The target is a DUF433 domain-containing protein from Acidobacteriota.

Target sequence: MAQRKPSIKTKRGNPSTHEMVREIYEGKVYEYYPLGEYVVAARGVCGGRPTPKYTRMDARWVIGYLKLGRTAEDLAAAHGVPVEAIHEVVKLQSAYDYEKSYV

Starting minibinder sequence: QQSAEEILKSLFENMVDMMMDEIPPSMEDILDEMKKAFEGGDFEKLLPLVEKLIKKLSGEKDKFFKDMLKDFKFELRKFMKKQ

Co-folded model of the target and the binder:
Amino acid sequence: MAQRKPSIKTKRGNPSTHEMVREIYEGKVYEYYPLGEYVVAARGVCGGRPTPKYTRMDARWVIGYLKLGRTAEDLAAAHGVPVEAIHEVVKLQSAYDYEKSYV
Amino acid sequence: QQSAEEILKSLFENMVDMMMDEIPPSMEDILDEMKKAFEGGDFEKLLPLVEKLIKKLSGEKDKFFKDMLKDFKFELRKFMKKQ
């Protein structure tokens, strides 16, 4: 199980320095880099751009709807995700480029 | 600084790109009509098309695109009221 070594202790939040996590989710392989507790970059999802885990919610459009005035609570309820995931998309804007693929 | 219209355009284009690869072929004509209405700035025509697509998608087990269109519809209606 020594696929990839963490090489840099100070690059927290940089997916190029994290091991890819592999799960079976709903009977299918789900591979992703964790970007936070709720937000990931998943292989085959949104071109590898950041999303809340287990969703196809592109972080870019999450930010867009919030900028238009949707509350995090309303958006989370509309899509069946924890509101914490929406808050984390906001928080991680400073750490990640949401136009970029991380997988 | 991005205007509300620019944000709405970006959201629409992202949504269409996602749908073009995954929606049932029977719904492609409505999506094409939506693109034409949006490109022409005809939001009064666009809104009924969005509603029609939501209705067709309500019969699908995968609710992702339906929920995404509902978000867009809400913001489109809000944008139209400010005009």

All structures and outcomes described here are computed predictions, and none comes from an experiment.

The first step is L8N, in the binder's helix 1, where Leu8 only grazes the target's Leu68. The mutation is predicted to be harmful, and the starting design remains the current lead. Asn8 rests against Leu68 and contacts appear elsewhere, so the interface does not explain the loss. Asparagine may simply support the helix less well.

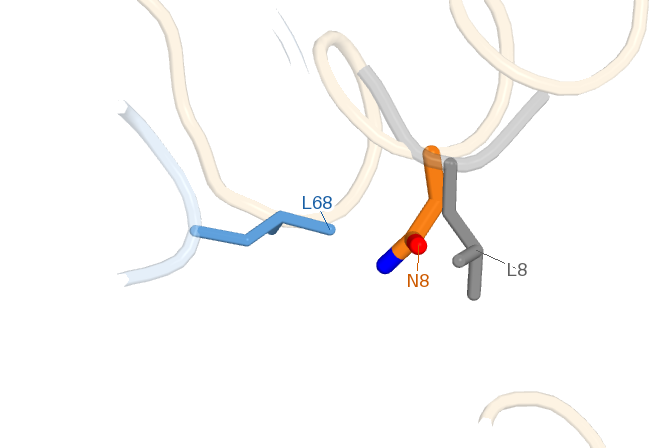
L8N beside target Leu68, with the old side chain in gray, the new one in orange and target residues in blue. Each close-up shows one of several predicted models, with close polar atoms joined by dashes; the discussion ignores those that don't recur across predictions.

N14I changes a helix 1 asparagine that makes only faint contact with target Asp58, Arg60 and Trp61. This design scores above the starting one and becomes the current lead. Ile14 settles against all three residues. That closer fit probably outweighs the hydrogen bonds lost elsewhere, from binder Asp71 to target His79 and from binder Lys78 to the backbone of target Leu68.

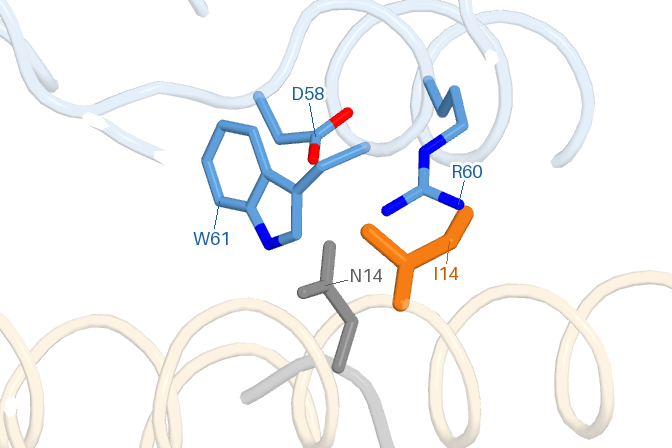
N14I with target Asp58, Arg60 and Trp61.

In helix 4, E75K reverses the charge of a glutamate lying against target Tyr65 and Leu68. It is predicted to destabilize the complex severely and is dropped. Lys75 keeps both neighbors, but binder Ile7 loses target Gly64, and binder Phe72 loses its backbone hydrogen bond to Tyr65, which binder Asp71 now bonds to. A positive charge may be unwelcome near target Arg70.

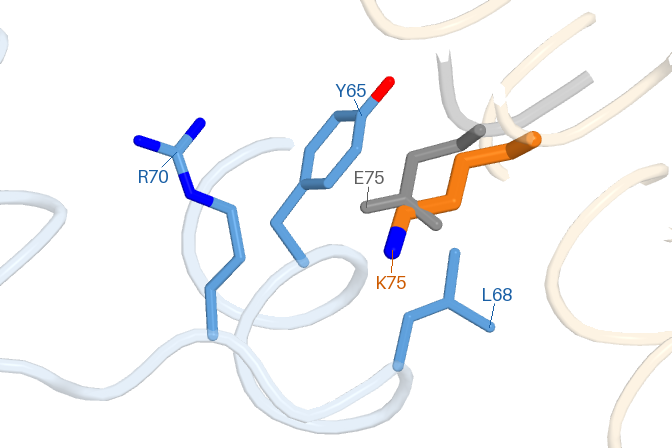
E75K with target Tyr65, Leu68 and Arg70.

The next step, I7T, replaces a helix 1 isoleucine that covers target Gly64, Lys67 and Leu68. The result scores below the current lead. Thr7 no longer reaches Lys67, and binder Gln2 loses its hydrogen bond to that lysine. This patch seems to prefer a nonpolar side chain.

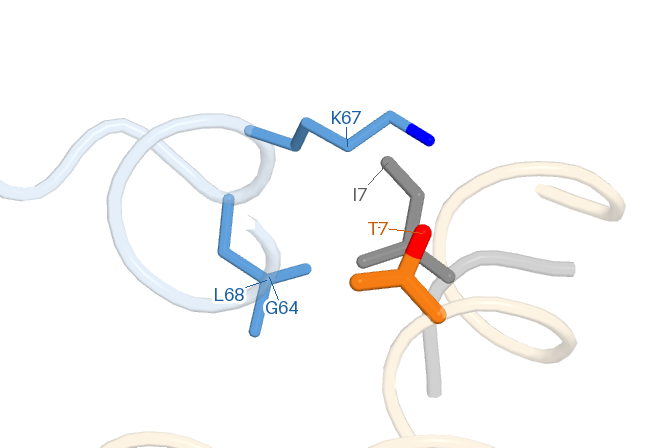
I7T with target Gly64, Lys67 and Leu68.

D21M alters a binder loop aspartate that just brushes target Gly47. The change is predicted to be harmful. Met21 meets target Cys46, and binder Asp17 gains a salt bridge to target Arg49, so the contacts do not account for the outcome. An aspartate may suit the loop itself better.

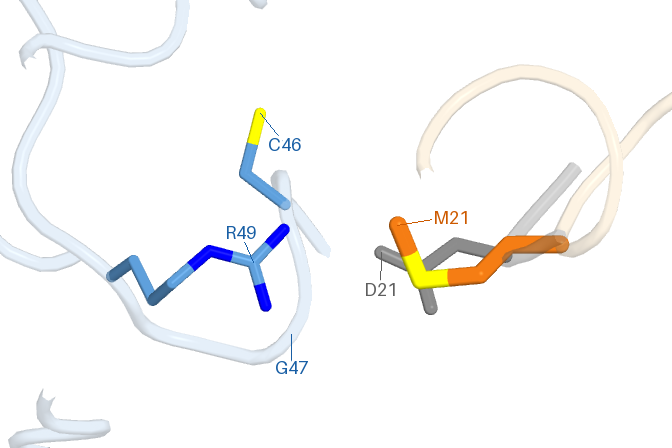
D21M with target Cys46, Gly47 and Arg49.

F64M puts a flexible chain in place of the helix 4 ring that leans on target Arg56. The mutation is predicted to destabilize the complex. Met64 touches target Thr55 and Arg56, but the salt bridge from binder Asp62 to Arg56 disappears, and gains elsewhere apparently do not compensate. The phenyl ring may help position the arginine for that bridge.

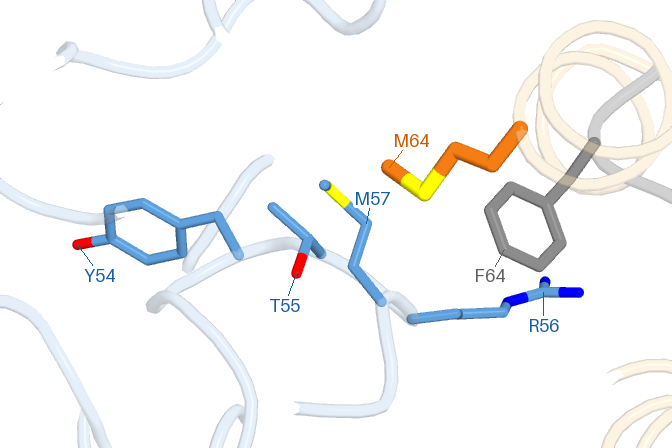
F64M with target Tyr54, Thr55, Arg56 and Met57.

Back in helix 1, A4W enlarges an alanine that hardly reaches target Leu68. It scores about level with the current lead, which keeps Ala4. Trp4 does lie against Leu68, suggesting that there is room for bulk here but little reward for it.

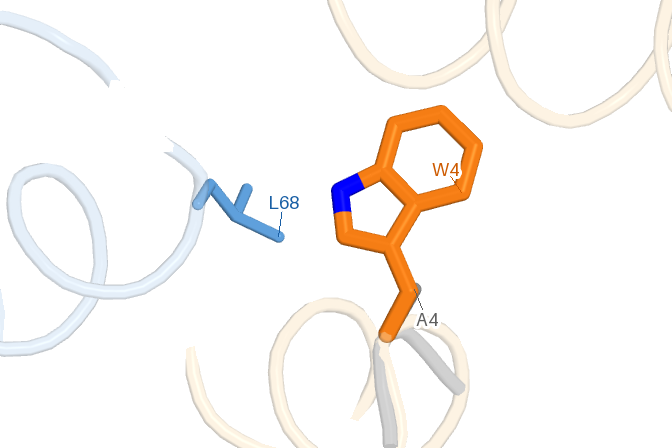
A4W beside target Leu68.

L11M changes a helix 1 leucine nestled among target Trp61, Gly64, Tyr65 and Leu68. The swap is predicted to be harmless but no improvement, and Leu11 stays. Met11 keeps the same partners, so either hydrophobic side chain appears able to fill this space.

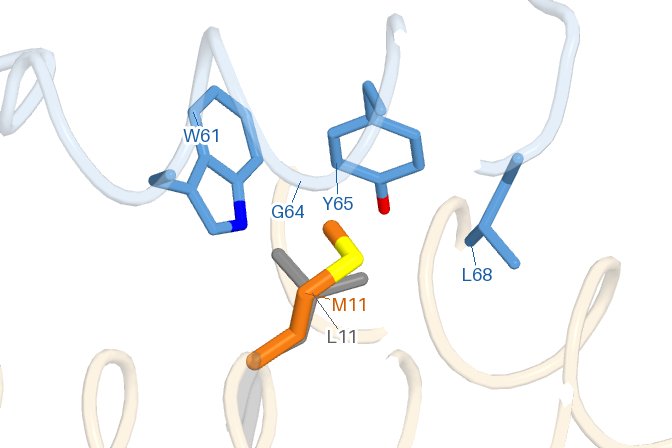
L11M with target Trp61, Gly64, Tyr65 and Leu68.

I7V trims a carbon from the isoleucine that sits on target Gly64, Lys67 and Leu68. The predicted effect is neutral, and the current lead retains Ile7. Val7 holds all of those contacts. Valine and threonine have nearly the same shape, so the earlier loss with threonine probably comes from polarity more than size.

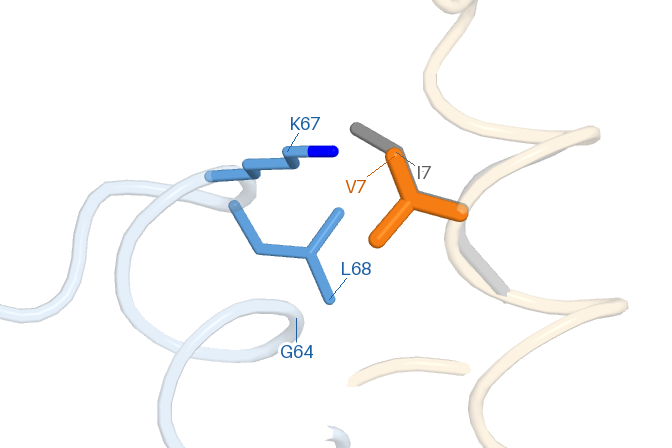
I7V with target Gly64, Lys67 and Leu68.

F64Y adds a hydroxyl to the binder ring resting on target Arg56. This variant scores below the current lead. Like methionine, Tyr64 contacts target Thr55 and Arg56 while binder Asp62 loses its salt bridge. Being aromatic is evidently not enough, perhaps because the hydroxyl disturbs the arrangement around the arginine.

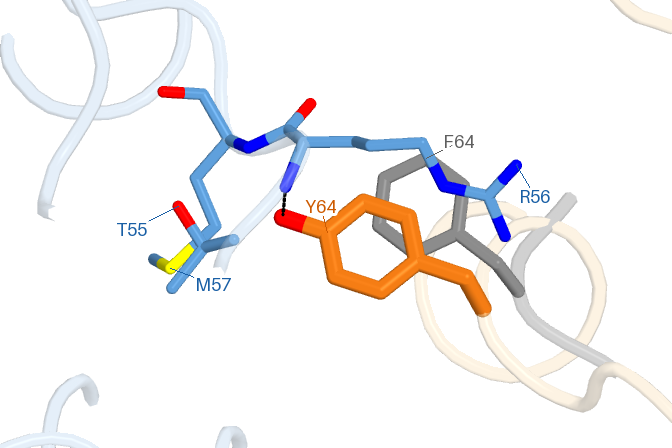
F64Y with target Thr55, Arg56 and Met57.

E22Y replaces a binder loop glutamate that forms its own salt bridge with target Arg56. The complex is predicted to be destabilized. Tyr22 finds no lasting partner on the target, and the bridge from binder Asp62 goes too, although binder Phe65 now touches Arg56. Nonpolar contact seems a poor substitute for pairing the arginine's charge.

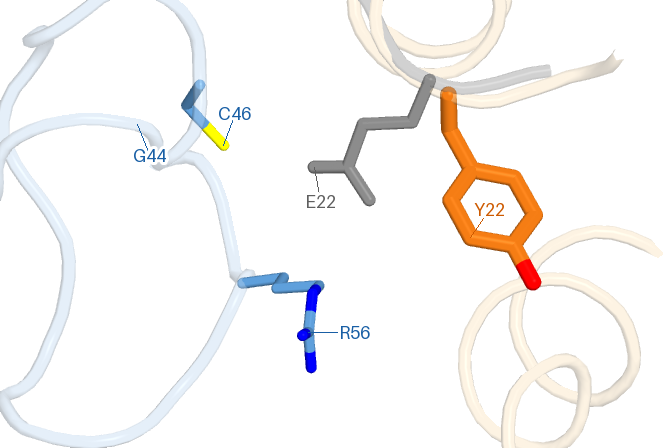
E22Y with target Gly44, Cys46 and Arg56.

With F64V, a short branched side chain takes the place of the ring against target Arg56. The design scores far below the current lead. Val64 scarcely reaches the arginine, and binder Asp62 again loses its bridge. Giving up the packing as well as the bridge may be why valine fares worse than methionine or tyrosine.

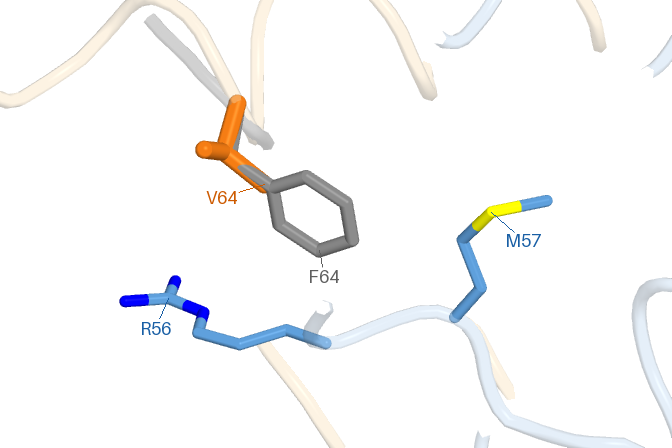
F64V with target Arg56 and Met57.

I14F brings an aromatic ring to the helix 1 position where isoleucine contacts target Asp58, Arg60 and Trp61. It is predicted to be harmful. Phe14 keeps Arg60 and Trp61 but loses Asp58, which suggests that the ring fits this spot less snugly.

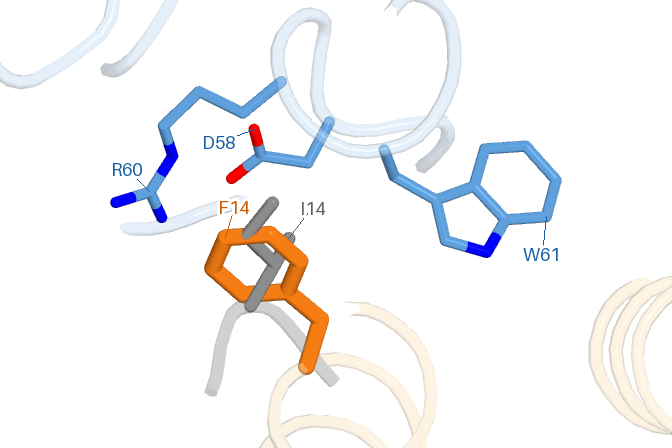
I14F with target Asp58, Arg60 and Trp61.

E75V removes the charge from the helix 4 glutamate next to target Tyr65 and Leu68. The mutation is predicted to be very harmful. Val75 keeps both contacts, and although binder Gln2 loses its hydrogen bond to target Lys67, the contacts hardly explain so large a drop. Since lysine also does badly, the negative charge may be what matters, possibly because target Arg70 is nearby.

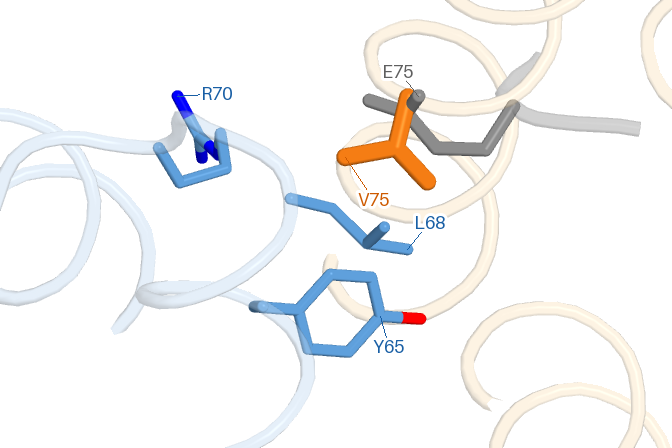
E75V with target Tyr65, Leu68 and Arg70.

I14T places a smaller, polar side chain where isoleucine meets target Asp58, Arg60 and Trp61. This step is predicted to be helpful, and the design becomes the current lead. Thr14 touches the same residues, so contacts alone do not explain the gain. Threonine shares isoleucine's branching near the backbone, which asparagine and phenylalanine lack, and its hydroxyl may better suit the charged neighbors.

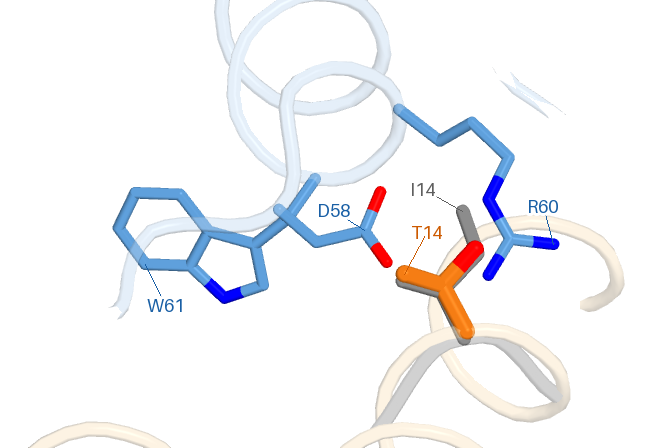
I14T with target Asp58, Arg60 and Trp61.

I7K introduces a positive charge in place of the isoleucine over target Gly64, Lys67 and Leu68. It is predicted to destabilize the complex greatly and is not kept. Lys7 hydrogen-bonds to the backbone of Lys67 and still touches Leu68, but leaves Gly64. Binder Gln2 also loses target Lys67, and binder Leu11 loses target Leu68. The likely cause is a charged group in a nonpolar spot, right beside a target lysine.

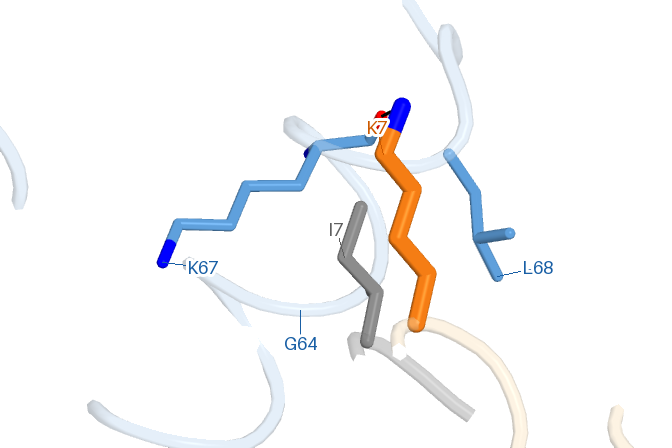
I7K with target Gly64, Lys67 and Leu68.

The best design overall differs from the start only by N14T, reached by way of isoleucine. It scores far above the starting design, and its interface is predicted with confidence.

Final sequence: QQSAEEILKSLFETMVDMMMDEIPPSMEDILDEMKKAFEGGDFEKLLPLVEKLIKKLSGEKDKFFKDMLKDFKFELRKFMKKQ

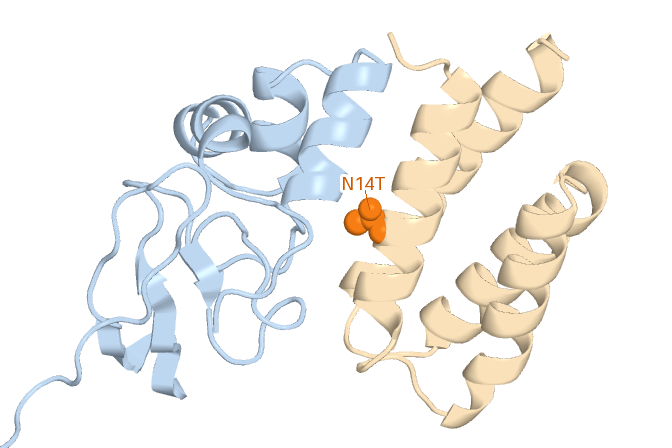
The whole final complex, with the target in pale blue, the binder in pale orange and the N14T side chain as orange spheres.

The predictions favor a binder whose helix 1 lays aliphatic side chains along target Trp61, Gly64, Tyr65, Lys67 and Leu68: isoleucine or valine at position 7, and leucine or methionine at 11. At binder position 14, facing target Asp58, Arg60 and Trp61, they favor a compact branched residue, with threonine the best of those tried. Target Arg56 is best served by binder Phe64 together with the acidic Glu22 and Asp62, and binder position 75 does best as glutamate.

The final model also pairs binder Gln2 with target Lys67 and binder Asp17 with target Arg60. It sets binder Met18 and Met68 against target Trp61, and binder Asp71 and the backbone hydrogen bond of Phe72 at target Tyr65. None of these binder positions is tested by mutation.

The predictions weigh most heavily against lysine at binder position 7, valine at 64, and lysine or valine at 75. They also disfavor threonine at 7, asparagine at 8, phenylalanine at 14, methionine or tyrosine at 64, and trading the loop acids at 21 and 22 for large uncharged residues. Added contact alone is a poor guide, since several designs gain contacts and still score lower.